Tuning a minibinder against a Mucilaginibacter DUF4136 protein

The target is a DUF4136 domain-containing protein from Mucilaginibacter, possibly just one domain of it.

Target sequence: MLAACGTMGQIGDSVRFSTSTAKLESALDSLYKNYPEYKIPATWAKYKSSIVKASPFTEDKFFYFKSNPEELYYVVLINDSVMTDDSARTRLAIRAVNRGSDKWILESGLDNDEEEAVIKRFDDEIVSKLRVYTKSKVLKEE

The binder is a helical minibinder of 74 residues.

Starting sequence: SEKEIIIEELKKQARELLEEFQKAKTPEEKKAVKKKIFPVYLKLEGVQLEQFVNGNPDPEVIKLVAEQKAALKQ

Co-folded model of the target and the binder:
Amino acid sequence: MLAACGTMGQIGDSVRFSTSTAKLESALDSLYKNYPEYKIPATWAKYKSSIVKASPFTEDKFFYFKSNPEELYYVVLINDSVMTDDSARTRLAIRAVNRGSDKWILESGLDNDEEEAVIKRFDDEIVSKLRVYTKSKVLKEE
Amino acid sequence: SEKEIIIEELKKQARELLEEFQKAKTPEEKKAVKKKIFPVYLKLEGVQLEQFVNGNPDPEVIKLVAEQKAALKQ
């Protein structure tokens, strides 16, 4: 029951980064610069307006996948500083997926295999790259 | 349903925390309550989104999300 409360309103668990919001935003800028194909195309921009606007404690992020399948992920960037005094705590949480229609697909609209595929795609294509961009300065440690 | 029970528990938690926030007198006390509100707020915001997409909005969820947002902004 508490585990179900922990994942309510999102697809899978939040992805945690030991970094500030500013550094994660900079990593996102690098992602879009190096992989402009993840930017929402103009023909899909209309789907953004059909989704609930994020609060001042979250930032809306959108990741477009061209094929296999063609999808748009609605993700929120969450600054955990409200919960801790550590400003180097940020999360990304998948809120919904759109497959080219007026209806967004939330966790309740995915079976287990679909949910696992959504999480795996996000991890493999987005999170993996963001971890590289947020860790580049650590390479000089002894 | 199991999901409905979880949602009602989240709404109860939100109501109690908002009352606690109103009773808090010092900035330190308010900050401590905000730390408790934030995870409940995030979950209810997600519930609000899902209910909106499914066409079954709950007016109390809408109200609680708005009140929690206002508290967190203070």

The site on the target spans strand residues such as Tyr74, Ile78 and Arg95, helical Ile51 and Met83, and loops bearing Met8, Phe57, Asp85 and Leu106. Every structure and binding outcome here is computed, not measured. Each mutant is made from the current lead, initially the starting design, and replaces it only if predicted to bind better.

Q: Does the F38M mutant bind the target more tightly than the starting design does?

A: No, less tightly, by prediction. Phe38, in the binder's second helix, rests against target Phe57, Ile78, Val82 and Met83. Flexible methionine may fill this greasy patch less well than a ring, but the mutant's placement is too uncertain to say.

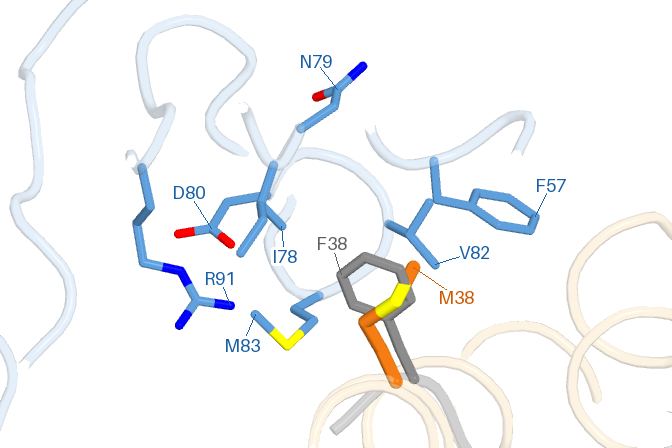
F38M near target Phe57, Ile78 and Met83, with the old side chain gray, the new one orange and target residues blue. These views use one predicted model apiece and draw its polar contacts as dashes; the description keeps to bonds found in a majority of the models.

Q: Up, down, or flat: predicted binding after K69E?

A: Up. Lys69, in the third helix, only grazes target Pro56 and Phe57. Glutamate also brushes target Lys53 and Ser55, and binder Glu45 gains a hydrogen bond to that serine. A negative charge may suit the neighborhood of Lys53, though no salt bridge forms. This mutant becomes the current lead.

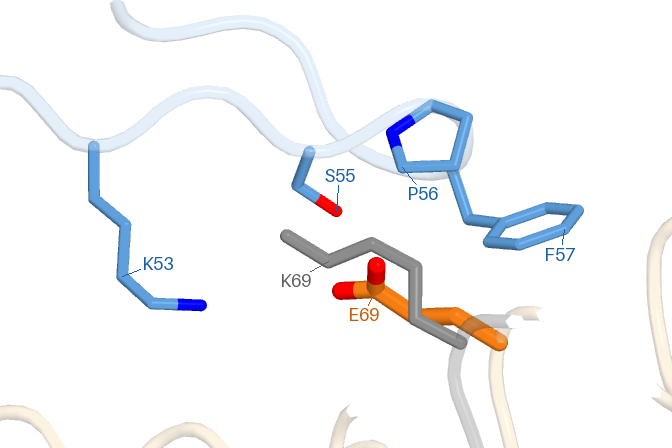
K69E with target Lys53, Ser55, Pro56 and Phe57.

Q: Is the K43P mutant a weaker or stronger partner for the target?

A: Apparently neither, in the model. Lys43, in the second helix, lies against target Cys5 and Gly6. Proline keeps both contacts and, along with binder Ile7, reaches target Met8, while binder Glu45 loses its bond to target Ser55. Lysine's charge seems dispensable here.

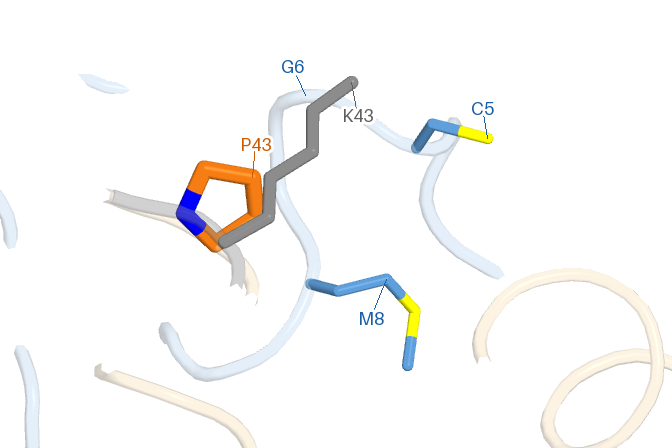
K43P with target Cys5, Gly6 and Met8.

Q: Does K43Y make the binder hold more tightly than the current lead?

A: No, the predicted hold is looser. Tyrosine trades target Cys5 and Gly6 for Met8, and binder Lys3 loses its salt bridge to target Glu107. The ring may be too bulky to sit where lysine and proline do.

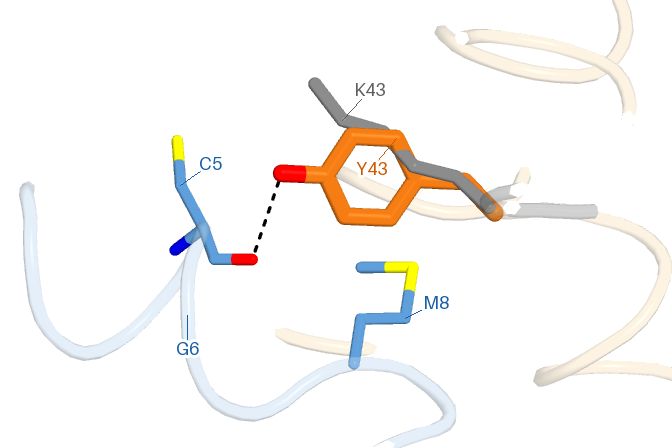
K43Y with target Cys5, Gly6 and Met8.

Q: Does predicted binding rise, fall or stay flat after F52R?

A: It rises. Phe52, in the second helix, hardly reaches target Ser50. Arginine hydrogen-bonds to the backbone of target Ser50 and Ile51, plausibly a better use of this position, even though binder Glu45 lets go of target Ser55. The current lead is now K69E/F52R.

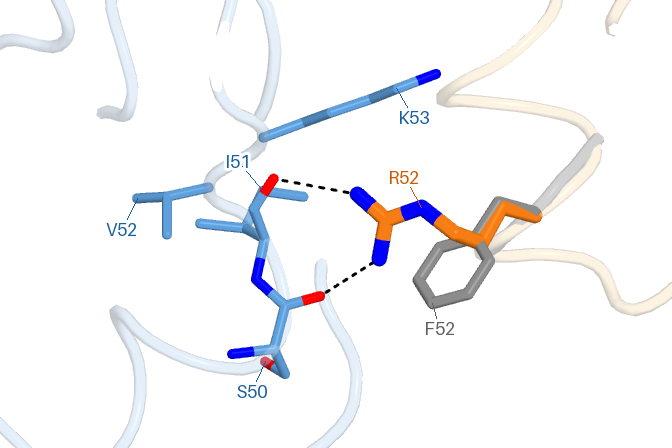
F52R with target Ser50, Ile51, Val52 and Lys53.

Q: Does K73L make a weaker or stronger partner?

A: Neither, the prediction suggests. Lysine and leucine at this third-helix position both lean on target Pro56 and Phe57, so lysine's hydrocarbon stem probably already supplies what leucine offers.

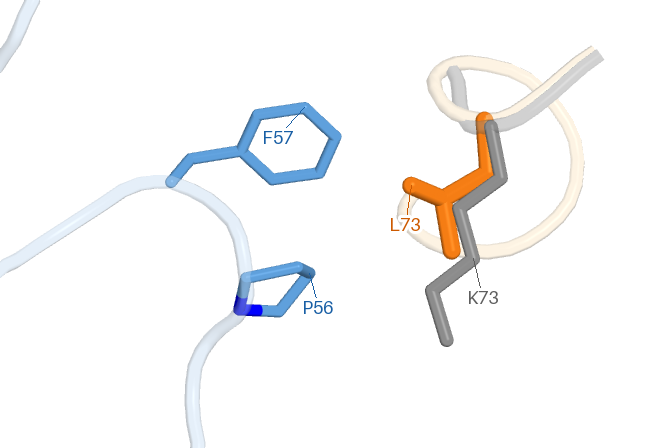
K73L with target Pro56 and Phe57.

Q: Does the F38K mutant bind more tightly than the current lead?

A: No, it is predicted to bind far less tightly. Lysine keeps the ring's contacts with target Phe57 and Met83 and hydrogen-bonds to the Asn79 backbone, but loses Ile78. Binder Lys31 also parts from target Asp85, and binder Leu49 from target Tyr74. A charge in this hydrophobic patch is probably costly.

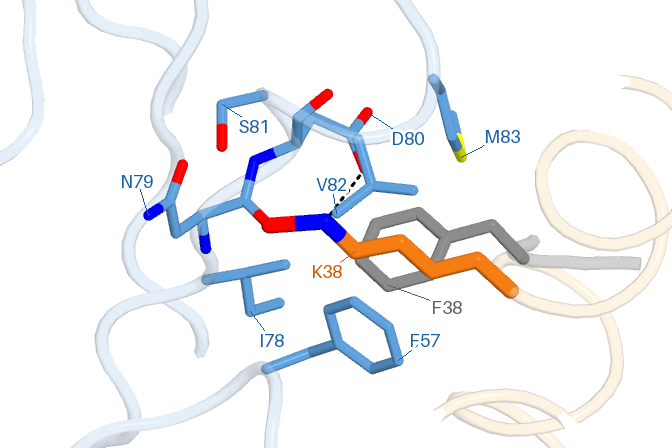
F38K with target Phe57, Ile78, Asn79 and Met83.

Q: Up, down, or flat after L49Y?

A: Down, as computed. Leu49, in the second helix, nestles among target Ile51, Tyr74, Arg95 and Leu106. Tyrosine touches the same residues, but the bonds from binder Lys3 to target Glu107 and binder Arg52 to target Ser50 vanish. Its hydroxyl may be poorly accommodated in this largely nonpolar pocket.

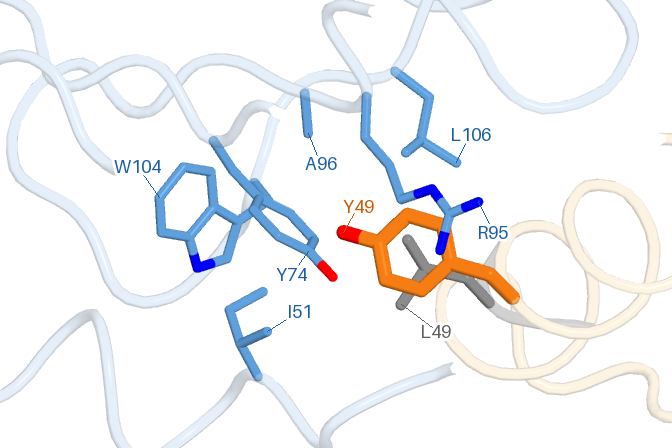
L49Y with target Ile51, Tyr74, Arg95 and Leu106.

Q: Is the E50N mutant a weaker or stronger partner?

A: Neither, the model suggests. Glu50, in the second helix, touches target Leu106 and hydrogen-bonds to Ser108, but sits near the like-charged Glu107. Asparagine keeps Leu106 and bonds to Glu107 instead, while binder Leu49 slips off Leu106. The gains and losses may cancel.

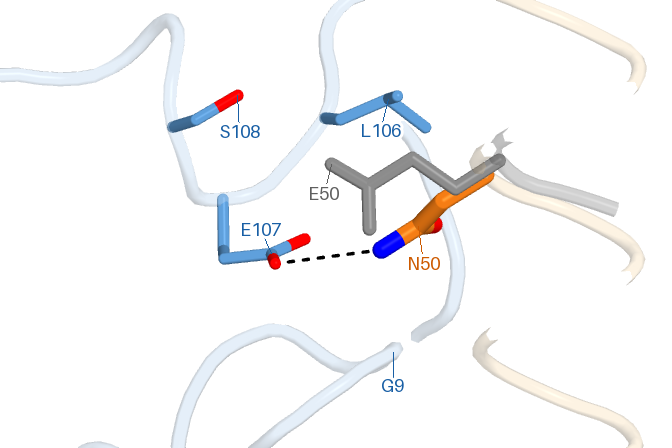
E50N with target Leu106, Glu107 and Ser108.

Q: Does F38E tighten binding relative to the current lead?

A: No, it is expected to loosen it. Glutamate forms a salt bridge with target Arg91 and touches Met83 and Thr84, but abandons Phe57 and Ile78 and approaches the negative Asp80. The bridge apparently cannot replace the ring's hydrophobic contacts.

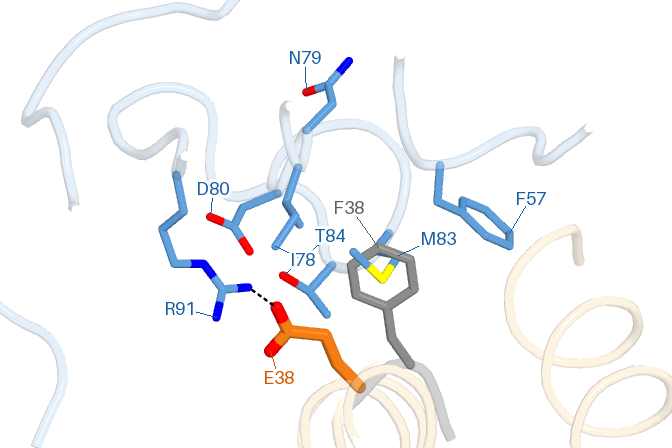
F38E with target Phe57, Ile78, Asp80, Met83 and Arg91.

Q: Which way does predicted binding move after E50K?

A: Down. Lysine might seem a match for target Glu107, yet it makes no salt bridge and keeps only Leu106. Binder Lys3, Leu49 and Arg52 also lose contacts. Glutamate and asparagine each make a hydrogen bond here, which may be what lysine lacks.

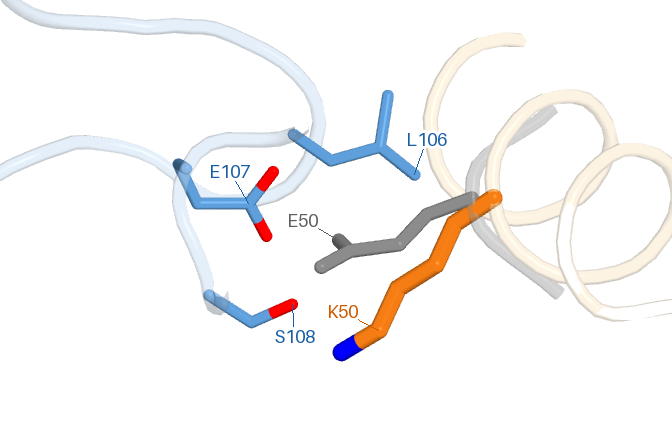
E50K with target Leu106, Glu107 and Ser108.

Q: Is the K31P mutant a weaker or stronger partner?

A: Apparently neither, by prediction. Lys31, in the second helix, forms a salt bridge with target Asp85, whereas proline makes no lasting contact. The bridge seems expendable, perhaps because binder Lys35 pairs with the same aspartate.

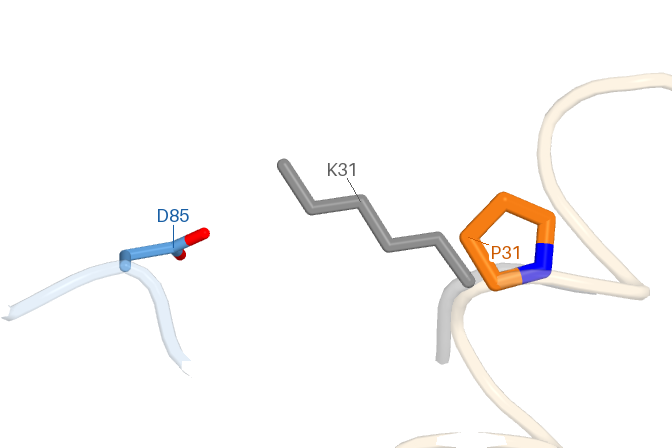
K31P with target Asp85.

Q: Does the L49V mutant bind more tightly than the current lead?

A: No, less tightly in the model. Valine keeps target Ile51 and picks up Lys53 but loses Tyr74, Arg95 and Leu106. It is probably too short to fill the pocket.

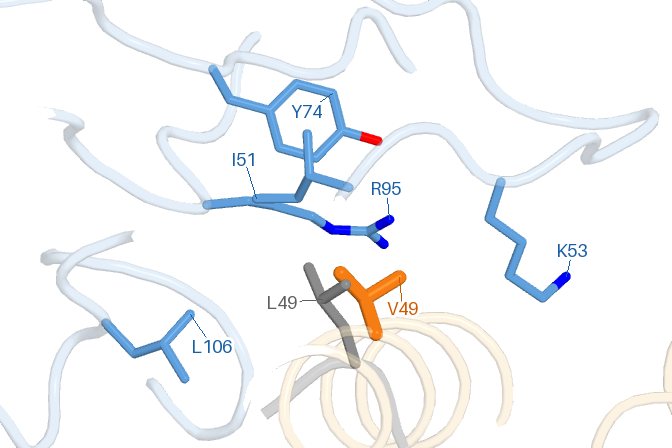
L49V with target Ile51, Lys53, Tyr74, Arg95 and Leu106.

Q: Up, down, or flat: predicted binding after Y41K?

A: Down. Tyr41, in the second helix, hydrogen-bonds to target Ser55 and lies against Phe57. Lysine merely skims both, and binder Leu49 loses target Arg95, although binder Leu42 gains a backbone bond to it. Tyrosine's ring and hydroxyl seem well matched to this loop.

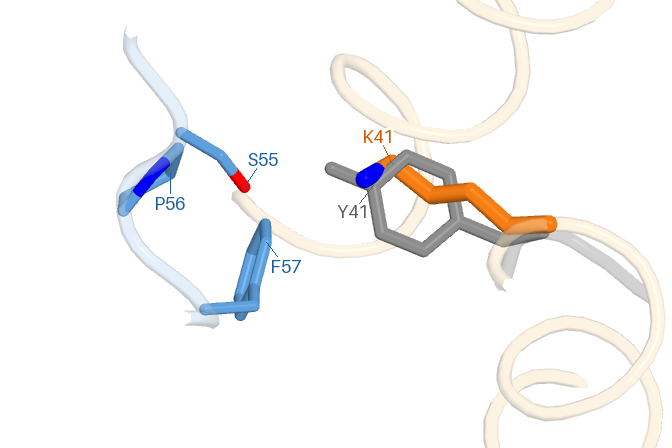
Y41K with target Ser55, Pro56 and Phe57.

Q: Does L49F make a weaker or stronger partner?

A: Stronger, it appears from the prediction. Phenylalanine retains target Ile51, Tyr74, Arg95 and Leu106, while binder Glu50 leaves target Glu107, settles against Met8 and Gly9, and bonds to the Gly9 backbone. The bonds from binder Lys3 to target Glu107 and binder Arg52 to target Ser50 disappear here too, so their loss alone cannot explain tyrosine's result. A ring without a hydroxyl likely fills the pocket best. The current lead becomes K69E/F52R/L49F.

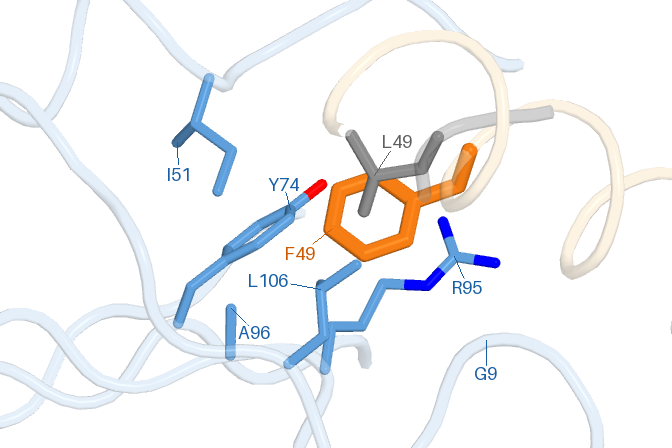
L49F with target Gly9, Ile51, Tyr74, Arg95 and Leu106.

Q: Does the I6K mutant bind more tightly than the current lead?

A: No, about as tightly, as computed. Ile6, in the first helix, touches target Cys5. Lysine keeps that and adds Met8, suggesting that this spot does not need a hydrophobic residue.

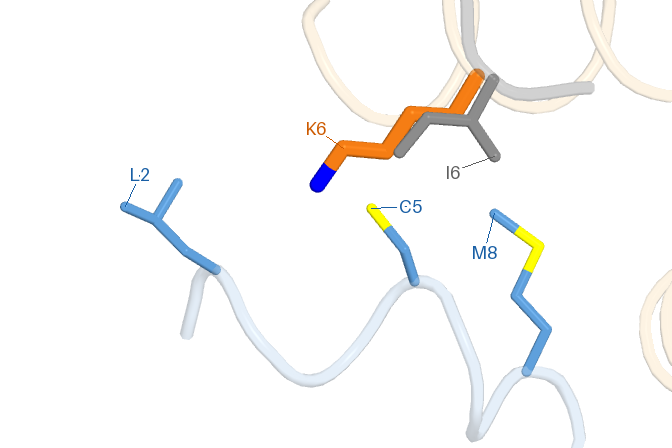
I6K with target Leu2, Cys5 and Met8.

Q: Does predicted binding rise, fall or stay flat after V53F?

A: It falls. Valine and phenylalanine at this second-helix position both contact target Leu106, but with the ring present, binder Glu50 loses its hold on target Met8 and Gly9. The extra bulk may shift the helix.

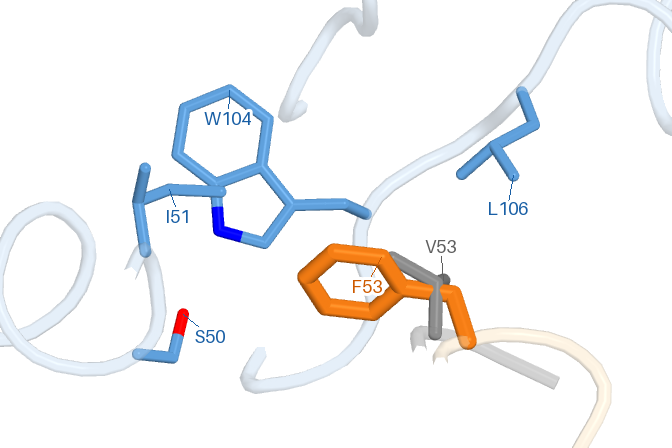
V53F with target Ile51, Trp104 and Leu106.

Q: Is the E2Y mutant a weaker or stronger partner?

A: Neither, judging by the model. Glu2, in the first helix, scarcely meets target Cys5. Tyrosine lies against target Met1 and bonds to its backbone, while binder Glu50 loses target Met8. Contacts at the chain's probably mobile tip may be worth little.

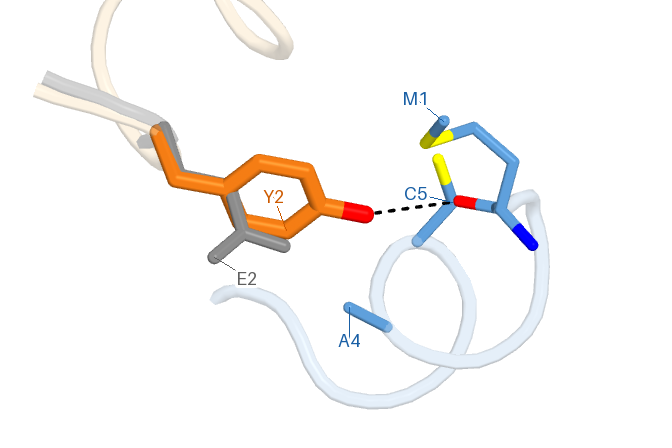
E2Y with target Met1, Ala4 and Cys5.

Q: Does E45F give tighter binding than the current lead?

A: No, looser, by prediction. Glu45, in the second helix, forms a salt bridge with target Arg95. Phenylalanine rests on target Lys53 and Ser55 instead, and binder Glu50 loses target Met8 and Gly9. The charge pair probably helps seat the helix.

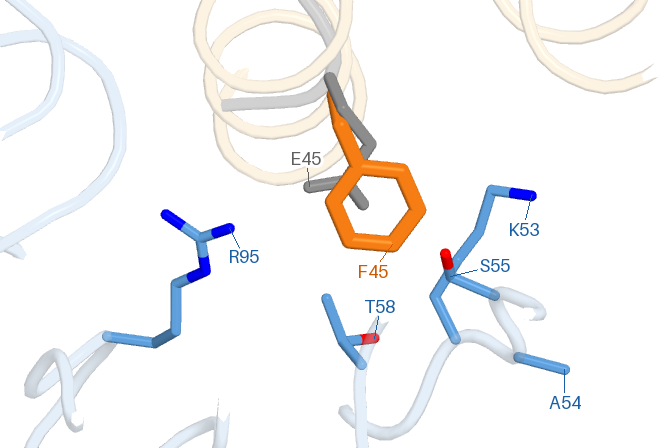
E45F with target Lys53, Ser55 and Arg95.

The best design overall is K69E/F52R/L49F, predicted to bind far better than the start, with a confidently modelled interface.

Final sequence: SEKEIIIEELKKQARELLEEFQKAKTPEEKKAVKKKIFPVYLKLEGVQFEQRVNGNPDPEVIKLVAEQEAALKQ

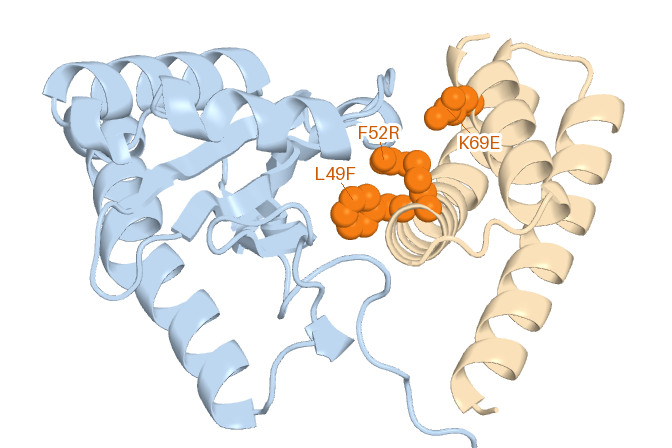
The final complex, with the target pale blue, the binder pale orange and the side chains that differ from the start as orange spheres.

The predictions favor an interface carried by the binder's second helix, with phenylalanine at 38 against target Phe57, Ile78 and Met83, and at 49 among target Ile51, Tyr74, Arg95 and Leu106. Around these anchors they favor binder Tyr41 for target Ser55 and Phe57, binder Glu45 for target Arg95, and binder Arg52 for the backbone of target Ile51. Position 50 suits a hydrogen-bonding glutamate or asparagine, 53 a compact valine, and 69, in the third helix, glutamate over lysine. Binder positions 2, 6, 31 and 73 each tolerate the substitution tried.

The predictions disfavor methionine or either charge at 38, valine or tyrosine at 49, lysine at 41 or 50, and bulky rings at 43, 45 or 53.